# Designing a minibinder against a streptococcal MarR-family regulator

The target is a DNA-binding transcriptional regulator of the MarR family, from Streptococcus.

Target sequence: MPDNIQETLEGCLFFSVKRLDRALDKFTEDAFRKIGMSHSYALVLFILNQENGKCYKELANILCIAPPSLTKIIDKLVHRGFVTITRDGRTKRVFITKRGRELTPIIWEVFHDTRREFMKMTQTYDLSTIIDQINCLTKRIK

Starting binder sequence: ELSDEELQRMIEMGKELAKEAKEKGLSEEEAIKLAKEAAKKLPSLIARIIIILTRYYAFGKYPNQ

Structure prediction before any mutation:
């Protein structure tokens, strides 16, 4: 039997999810590259603009990333003057600065423009059902 | 790719246009037209950003509000 690894991996949920994740990452990173920003940095600023003073644990959970990855993102944002870190007892909390807030209308436009483009590209698919099933699978596995 | 300095300049332009819009008592539609005219010779991305910033600083609205 000829070995068709490509077709085998295409039928595998694990690798299908990995391929989709990489495609979505590239799509969003390409959009934010135009304004010199990563999608992760933009998301942190967007979240803090809505609800300031979140701790590292809260931010890592919302972003679905590991704590060391978040620390790297926050350090970069501090260096660029977009956030500050304040201690509240044993907890570190992150605050968006005035300079960071000034970027949020631009971030919002890039985010919604990217979403509009994605919806056009995928309008022939039932995304609500796909998302629901992915969320159900995630809950079942956890 | 826009630098931090370029983004800051666009923020300042948006603030100046918003100040003019407020001083003249312009409606949102009129302020958008003001910003479009001011940015008409700029690249499409930059012009769109300036319009968004003018609207934000004049009316407190994000895109889609």
């Amino acid at each position: 039997m000829p070995d068709n690894i490509q077709e085998t991996l295409e039928g595998c949920l694990f690798f299908s999810v990995k391929r989709l994740d990489r495609a979505l990452d590239k799509f969003t990173e390409d959009a934010f590259r135009k304004i010199g920003m990563s999608h992760s940095y933009a998301l942190v600023l967007f979240i803090l603009n809505q609800e300031n003073g979140k701790c590292y644990k809260e931010l890592a959970n919302i972003l679905c990333i590991a704590p060391p990855s978040l620390t790297k993102i926050i350090d970069k944002l501090v260096h660029r003057g977009f956030v500050t870190i304040t201690r509240d007892g044993r907890t570190k909390r992150v605050f968006i600065t005035k300079r960071g807030r000034e970027l949020t209308p631009i971030i919002w436009e890039v985010f919604h423009d990217t979403r509009r483009e994605f919806m056009k590209m995928t309008q022939t698919y039932d995304l609500s059902t796909i998302i629901d099933q992915i969320n159900c699978l995630t809950k079942r596995i956890k | 790719e826009l630098s931090d300095e370029e983004l800051q300049r666009m923020i300042e332009m948006g603030k100046e246009l918003a100040k003019e819009a407020k001083e003249k008592g312009l409606s949102e539609e009129e302020a958008i037209k003001l910003a479009k005219e001011a940015a008409k010779k700029l690249p499409s991305l930059i012009a769109r950003i300036i319009i968004i910033l003018t609207r934000y600083y004049a009316f407190g609205k994000y895109p889609n509000q």

Every structure and every effect on binding described here is predicted by computation, not measured.

## Helix 1 and the C-terminal loop

Q: Asp4, in the binder's first helix, forms a salt bridge with target Arg80. What does lengthening it with Asp4Glu do?

A: The change is predicted to be neutral, so the starting binder remains the parent sequence. Glu4 reaches both target Arg80 and Arg99, but the longer, more flexible side chain may offset the extra bridge.

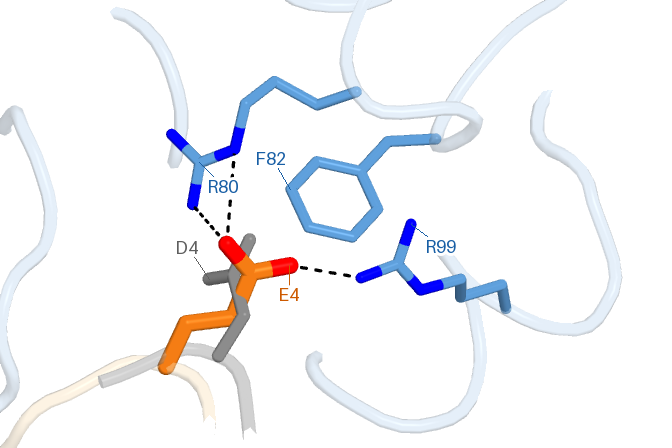
Asp4Glu, with the old side chain in gray, the new one in orange, and target Arg80, Phe82 and Arg99 in blue. Only one of the repeated predictions is pictured each time, with dashes for its possible hydrogen bonds; the text goes by what most predictions agree on, which may be fewer bonds.

Q: In the binder's C-terminal loop, Tyr62 hydrogen-bonds to target Asn49 and Thr104 and rests against Thr104, Pro105 and Trp108. How does Tyr62Phe fare?

A: It comes out behind in the prediction and is dropped. The mutant cannot be placed reliably on the target, so the missing hydroxyl is only a suspected cause.

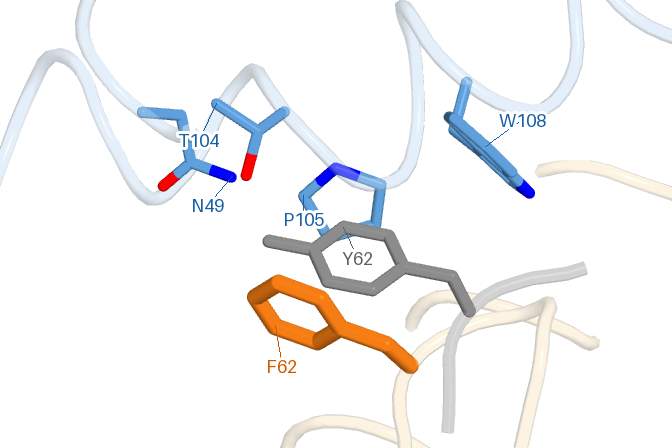
Tyr62Phe beside target Asn49, Thr104, Pro105 and Trp108.

## The faces of helices 3 and 1

Q: Leu45, in binder helix 3, lies against target Lys34. What follows from Leu45Phe?

A: The result is a predicted gain, and this mutant becomes the parent sequence. Phe45 touches target Ile35 as well as Lys34, suggesting that the ring covers more nonpolar surface. Elsewhere, binder Asn64 meets target His112, and binder Arg48 sits near the like-charged target Arg116.

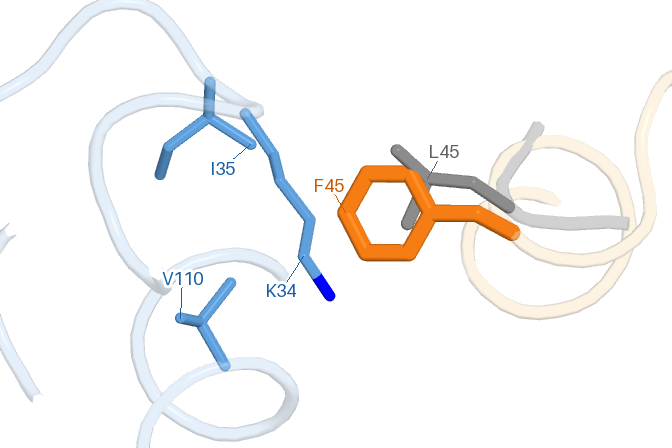
Leu45Phe with target Lys34, Ile35 and Val110.

Q: Arg48, also in binder helix 3, forms salt bridges with target Glu109 and Asp113. What is the effect of Arg48Pro?

A: It is predicted to be strongly deleterious and is discarded. No dependable model of the complex emerges. Proline removes the positive charge and probably distorts the helix too.

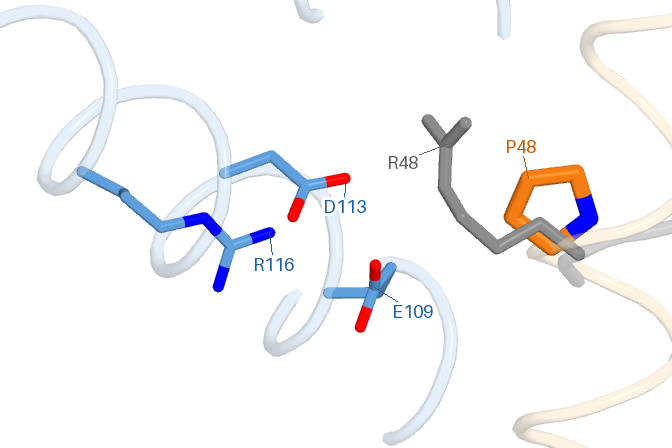
Arg48Pro near target Glu109, Asp113 and Arg116.

Q: Ile11, in binder helix 1, contacts target Glu102. How does the smaller side chain of Ile11Val compare?

A: The prediction is about level, and the parent sequence stays. Val11 still reaches Glu102, so the lost carbon seems to matter little. Binder Lys15 and Arg48 also approach like charges, target Lys98 and Lys34 respectively.

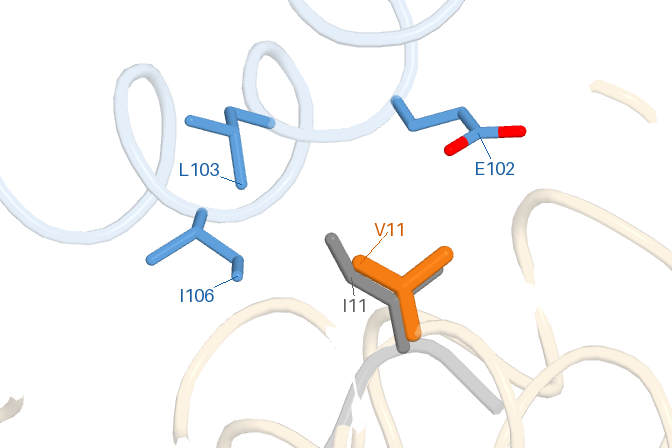
Ile11Val with target Glu102, Leu103 and Ile106.

## The center and edges of the interface

Q: Binder Gln8, in helix 1, only grazes target Arg99 and Glu102, while binder Asn64, in the C-terminal loop, touches and hydrogen-bonds to target His112. What does Gln8Lys/Asn64Thr do?

A: The pair is expected to hurt and is not kept. Lys8 finds no lasting contact, and Thr64 merely brushes target Trp108 and His112. The lost hydrogen bond is a plausible cause, but this mutant cannot separate the two changes.

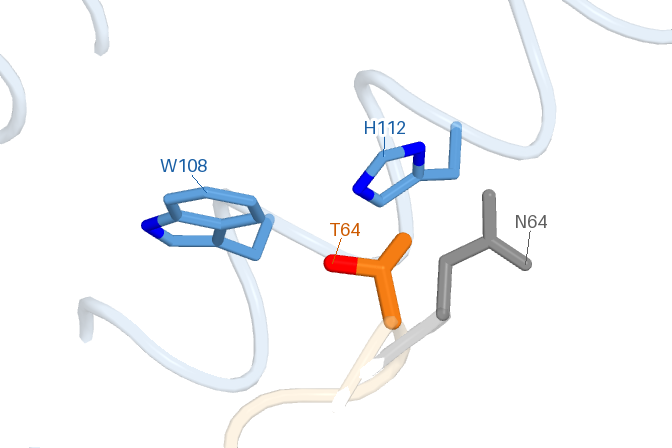
Asn64Thr beside target Trp108 and His112.

Q: Ile52, in binder helix 3, sits against target Pro105 and Glu109. What happens with the polar change Ile52Asn?

A: It brings a predicted loss, so isoleucine stays. Asn52 hydrogen-bonds to Glu109 but gives up the packing, apparently a poor exchange. Binder Pro63 also loses touch with Glu109, and new contacts from binder Leu7 and Phe45 to target Ile106 and Val110, respectively, do not compensate.

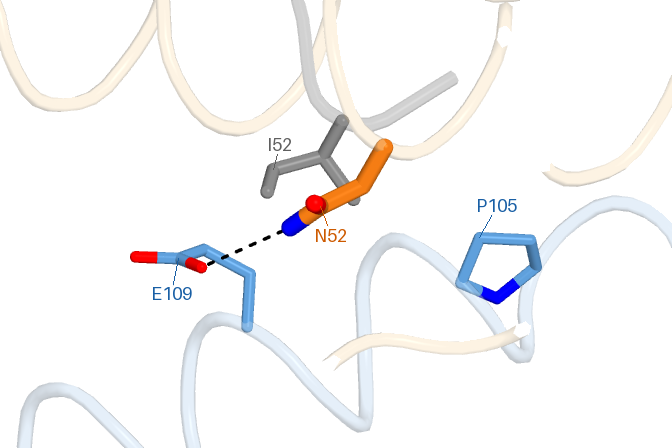
Ile52Asn with target Pro105 and Glu109.

Q: Binder Asp4 still pairs with target Arg80. How does an aromatic side chain, Asp4Tyr, perform there?

A: It is expected neither to help nor to hurt, and aspartate is retained. Tyr4 lies against target Phe82, Arg99 and Leu103 and hydrogen-bonds to Arg99. The salt bridge disappears, as does binder Leu7's contact with Leu103, so gains and losses may cancel.

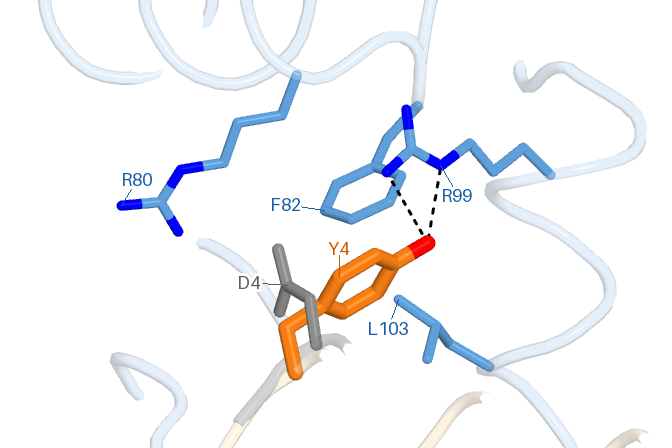
Asp4Tyr among target Arg80, Phe82, Arg99 and Leu103.

## The terminal loops

Q: Binder Tyr62 still hydrogen-bonds to target Asn49 and Thr104. What does Tyr62Phe do now that the parent sequence carries Phe45?

A: Again it is predicted to be deleterious and is set aside. Phe62 keeps the ring contacts with target Thr104, Pro105 and Trp108 but makes neither hydrogen bond, which points to the hydroxyl as the valuable difference.

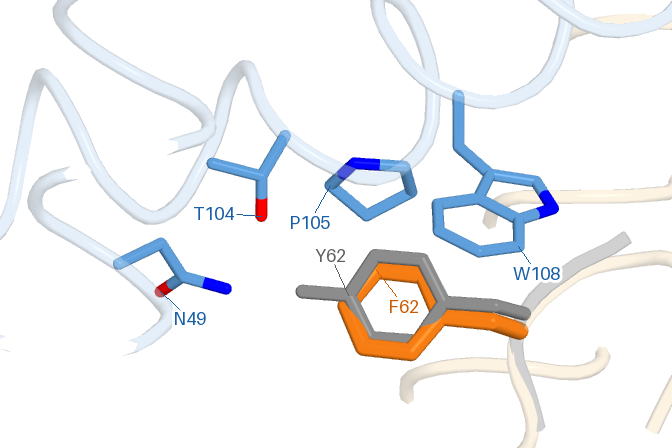
Tyr62Phe with target Asn49, Thr104, Pro105 and Trp108.

Q: The neighboring binder Pro63 rests on target Trp108 and Glu109. Where does Pro63Gln rank?

A: This mutant falls behind the parent sequence in the prediction and is dropped. Gln63 touches only Glu109, and binder Tyr62 loses its bond to target Asn49, although binder Arg48 escapes the like charge of target Arg116. Proline's rigidity may hold the loop in a shape that serves Tyr62.

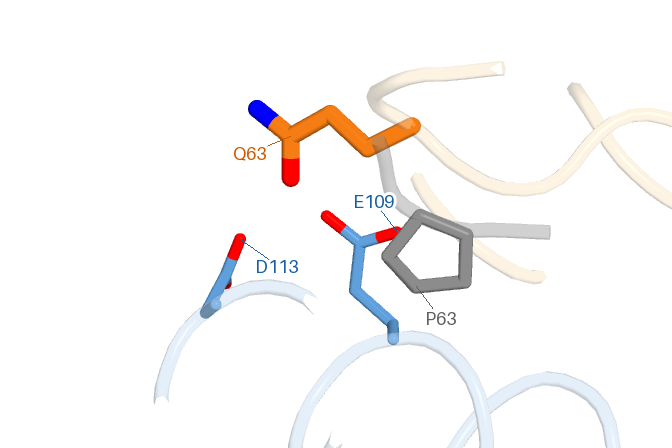
Pro63Gln near target Glu109 and Asp113, with the old binder overlaid on the new pose.

Q: In the N-terminal loop, binder Leu2 shares a backbone hydrogen bond with target Lys34 and touches Ile35. At the other end, binder Asn64 bonds to target His112. What comes of Leu2Ile/Asn64Gln?

A: The pair gives a predicted loss, and neither change is kept. Ile2 preserves the backbone bond but leans on Lys34 instead of Ile35, while Gln64 touches His112 without a hydrogen bond. Either shift could be responsible.

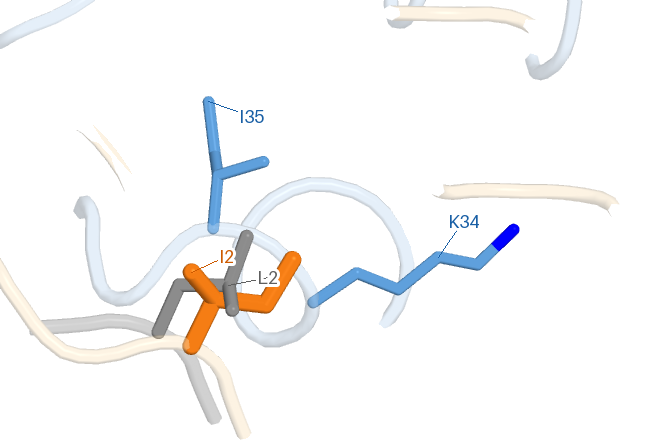
Leu2Ile beside target Lys34 and Ile35.

## Along helices 1 and 3

Q: Met10, in binder helix 1, has no consistent contact with the target. What does Met10Leu do?

A: It is predicted to be beneficial and joins the parent sequence. Leu10 has no consistent target contact either, and the only addition is binder Arg48 nearing the like-charged target Lys34. The contacts do not explain this result.

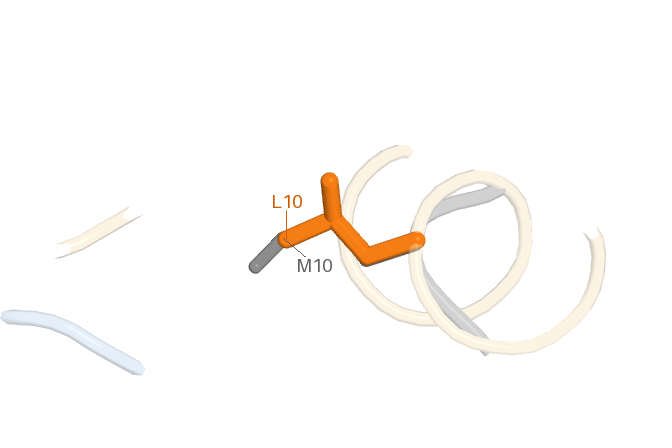
Met10Leu, with no target residue close enough to be shown.

Q: Binder Ile52 contacts target Pro105 and Glu109. How does a change to its isomer, Ile52Leu, turn out?

A: Leucine is expected to hurt and is not adopted. It touches the same two residues, and binder Arg48 moves away from target Lys34, so the contacts offer no clear cause. Since asparagine also falls short, isoleucine's particular shape may matter.

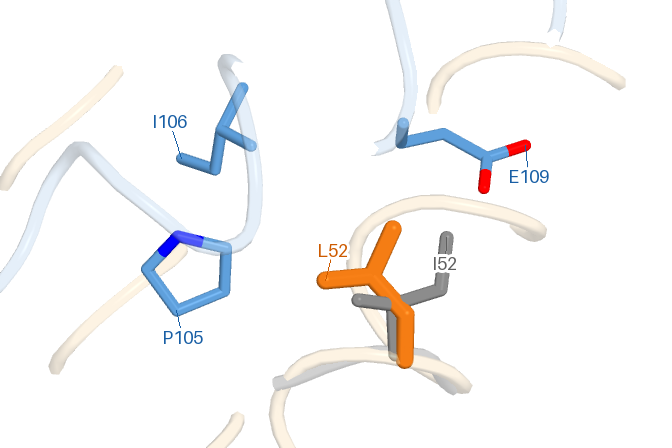
Ile52Leu with target Pro105, Ile106 and Glu109.

Q: Binder Arg48 bridges to target Glu109 and Asp113 but lies close to the target's positive Lys34 and Arg116. What is the net effect of Arg48Gln?

A: The uncharged mutant comes out behind in the prediction, so arginine stays. Gln48 touches and hydrogen-bonds to Glu109 but forms no salt bridge. Attraction to the two acids seems to outweigh the nearby repulsion.

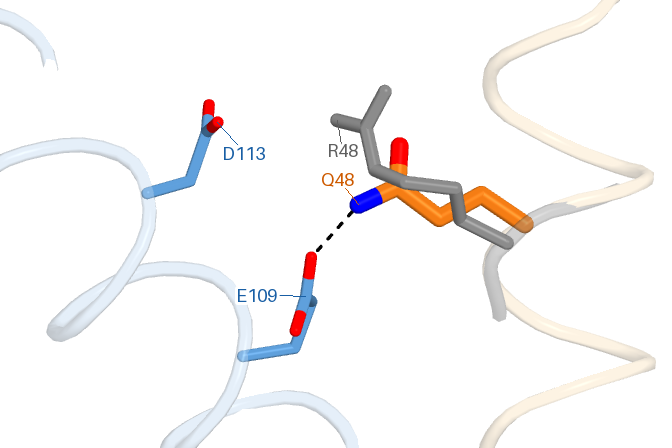
Arg48Gln facing target Glu109 and Asp113.

## Around the rim

Q: Binder Asn64 both touches and hydrogen-bonds to target His112. What happens with Asn64Leu?

A: The change is predicted to be deleterious and is left out. Leu64 keeps the contact without the bond, and binder Arg48 moves away from target Lys34. Threonine and glutamine also lack this bond in the earlier double mutants, and this single change strengthens the inference that it matters.

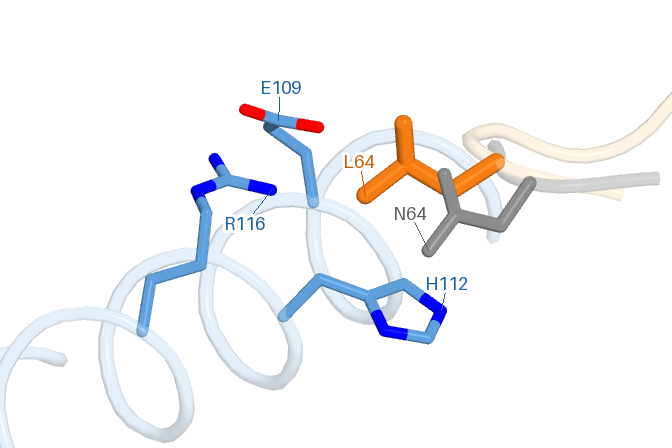
Asn64Leu near target Glu109, His112 and Arg116.

Q: Binder Leu2 holds target Lys34 through its backbone and Ile35 through its side chain. How does Leu2Pro fare?

A: A large predicted loss rules it out. Pro2 touches only target Gly36 and, having no backbone NH, cannot donate a hydrogen bond. Binder Leu7 and Ile11 lose target Ile35 and Glu102, respectively, while binder Tyr57 and Pro63 gain target Glu102 and Pro105. Losing this anchor may shift the whole binder.

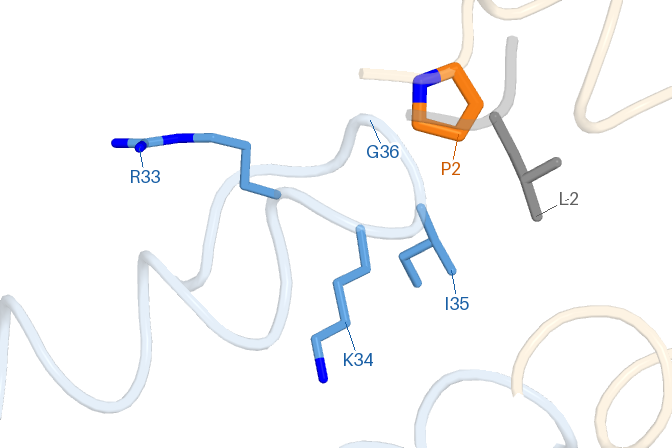
Leu2Pro beside target Arg33, Lys34, Ile35 and Gly36.

Q: Binder Glu6, in helix 1, has no regular target partner, and binder Tyr57, in helix 3, just skims target Glu102. What does Glu6Asp/Tyr57Phe do?

A: The pair comes out ahead in the prediction and is carried forward. Asp6 still lacks a regular partner, whereas Phe57 settles against Glu102. Removing the hydroxyl may let the ring sit closer, but neither change is tested alone, so the credit belongs to the pair.

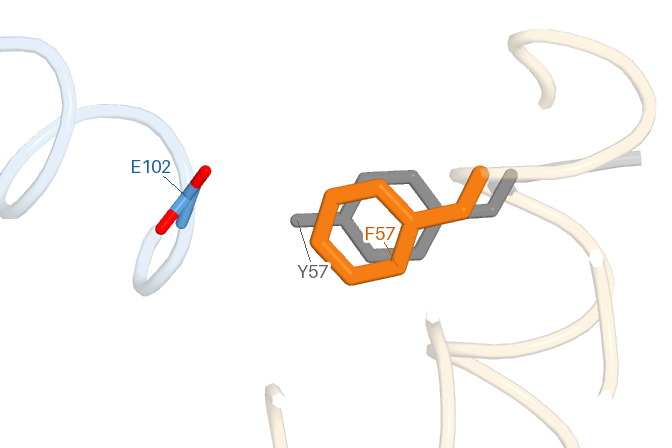
Tyr57Phe with target Glu102.

## The whole interface

The best design is Glu6Asp/Met10Leu/Leu45Phe/Tyr57Phe. It comes out far ahead of the starting binder in the prediction, with a confidently modelled interface.

Final binder sequence: ELSDEDLQRLIEMGKELAKEAKEKGLSEEEAIKLAKEAAKKLPSFIARIIIILTRYFAFGKYPNQ

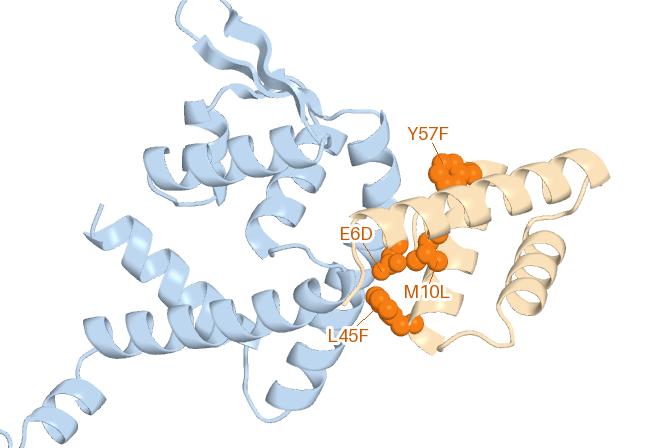
The final complex, with the target in pale blue, the binder in pale orange, and side chains that differ from the start as orange spheres.

The predictions favor a largely nonpolar face on binder helix 3. Phenylalanine is preferred to leucine at position 45, over target Lys34 and Ile35, and isoleucine to leucine or asparagine at 52, over target Pro105 and Glu109. Binder Ile49, Leu53 and Tyr56 cover target Pro105 and Ile106, though no mutant tests them. Position 48 favors arginine, paired with target Glu109 and Asp113.

In the binder's loops, the predictions favor leucine at position 2, with its backbone bond to target Lys34, and tyrosine at 62, with its hydroxyl available to target Asn49 and Thr104. They also favor proline at 63 against target Trp108 and asparagine at 64 beside target His112, although the final model shows only packing there.

Binder helix 1 appears more tolerant, accepting glutamate or tyrosine at 4 and valine at 11. Binder Leu10 is favored for reasons the contacts do not reveal, and Asp6 and Phe57 are supported only together. The predictions argue against removing the charge at binder position 48 or the hydroxyl at 62, and most strongly against proline at 2 or 48.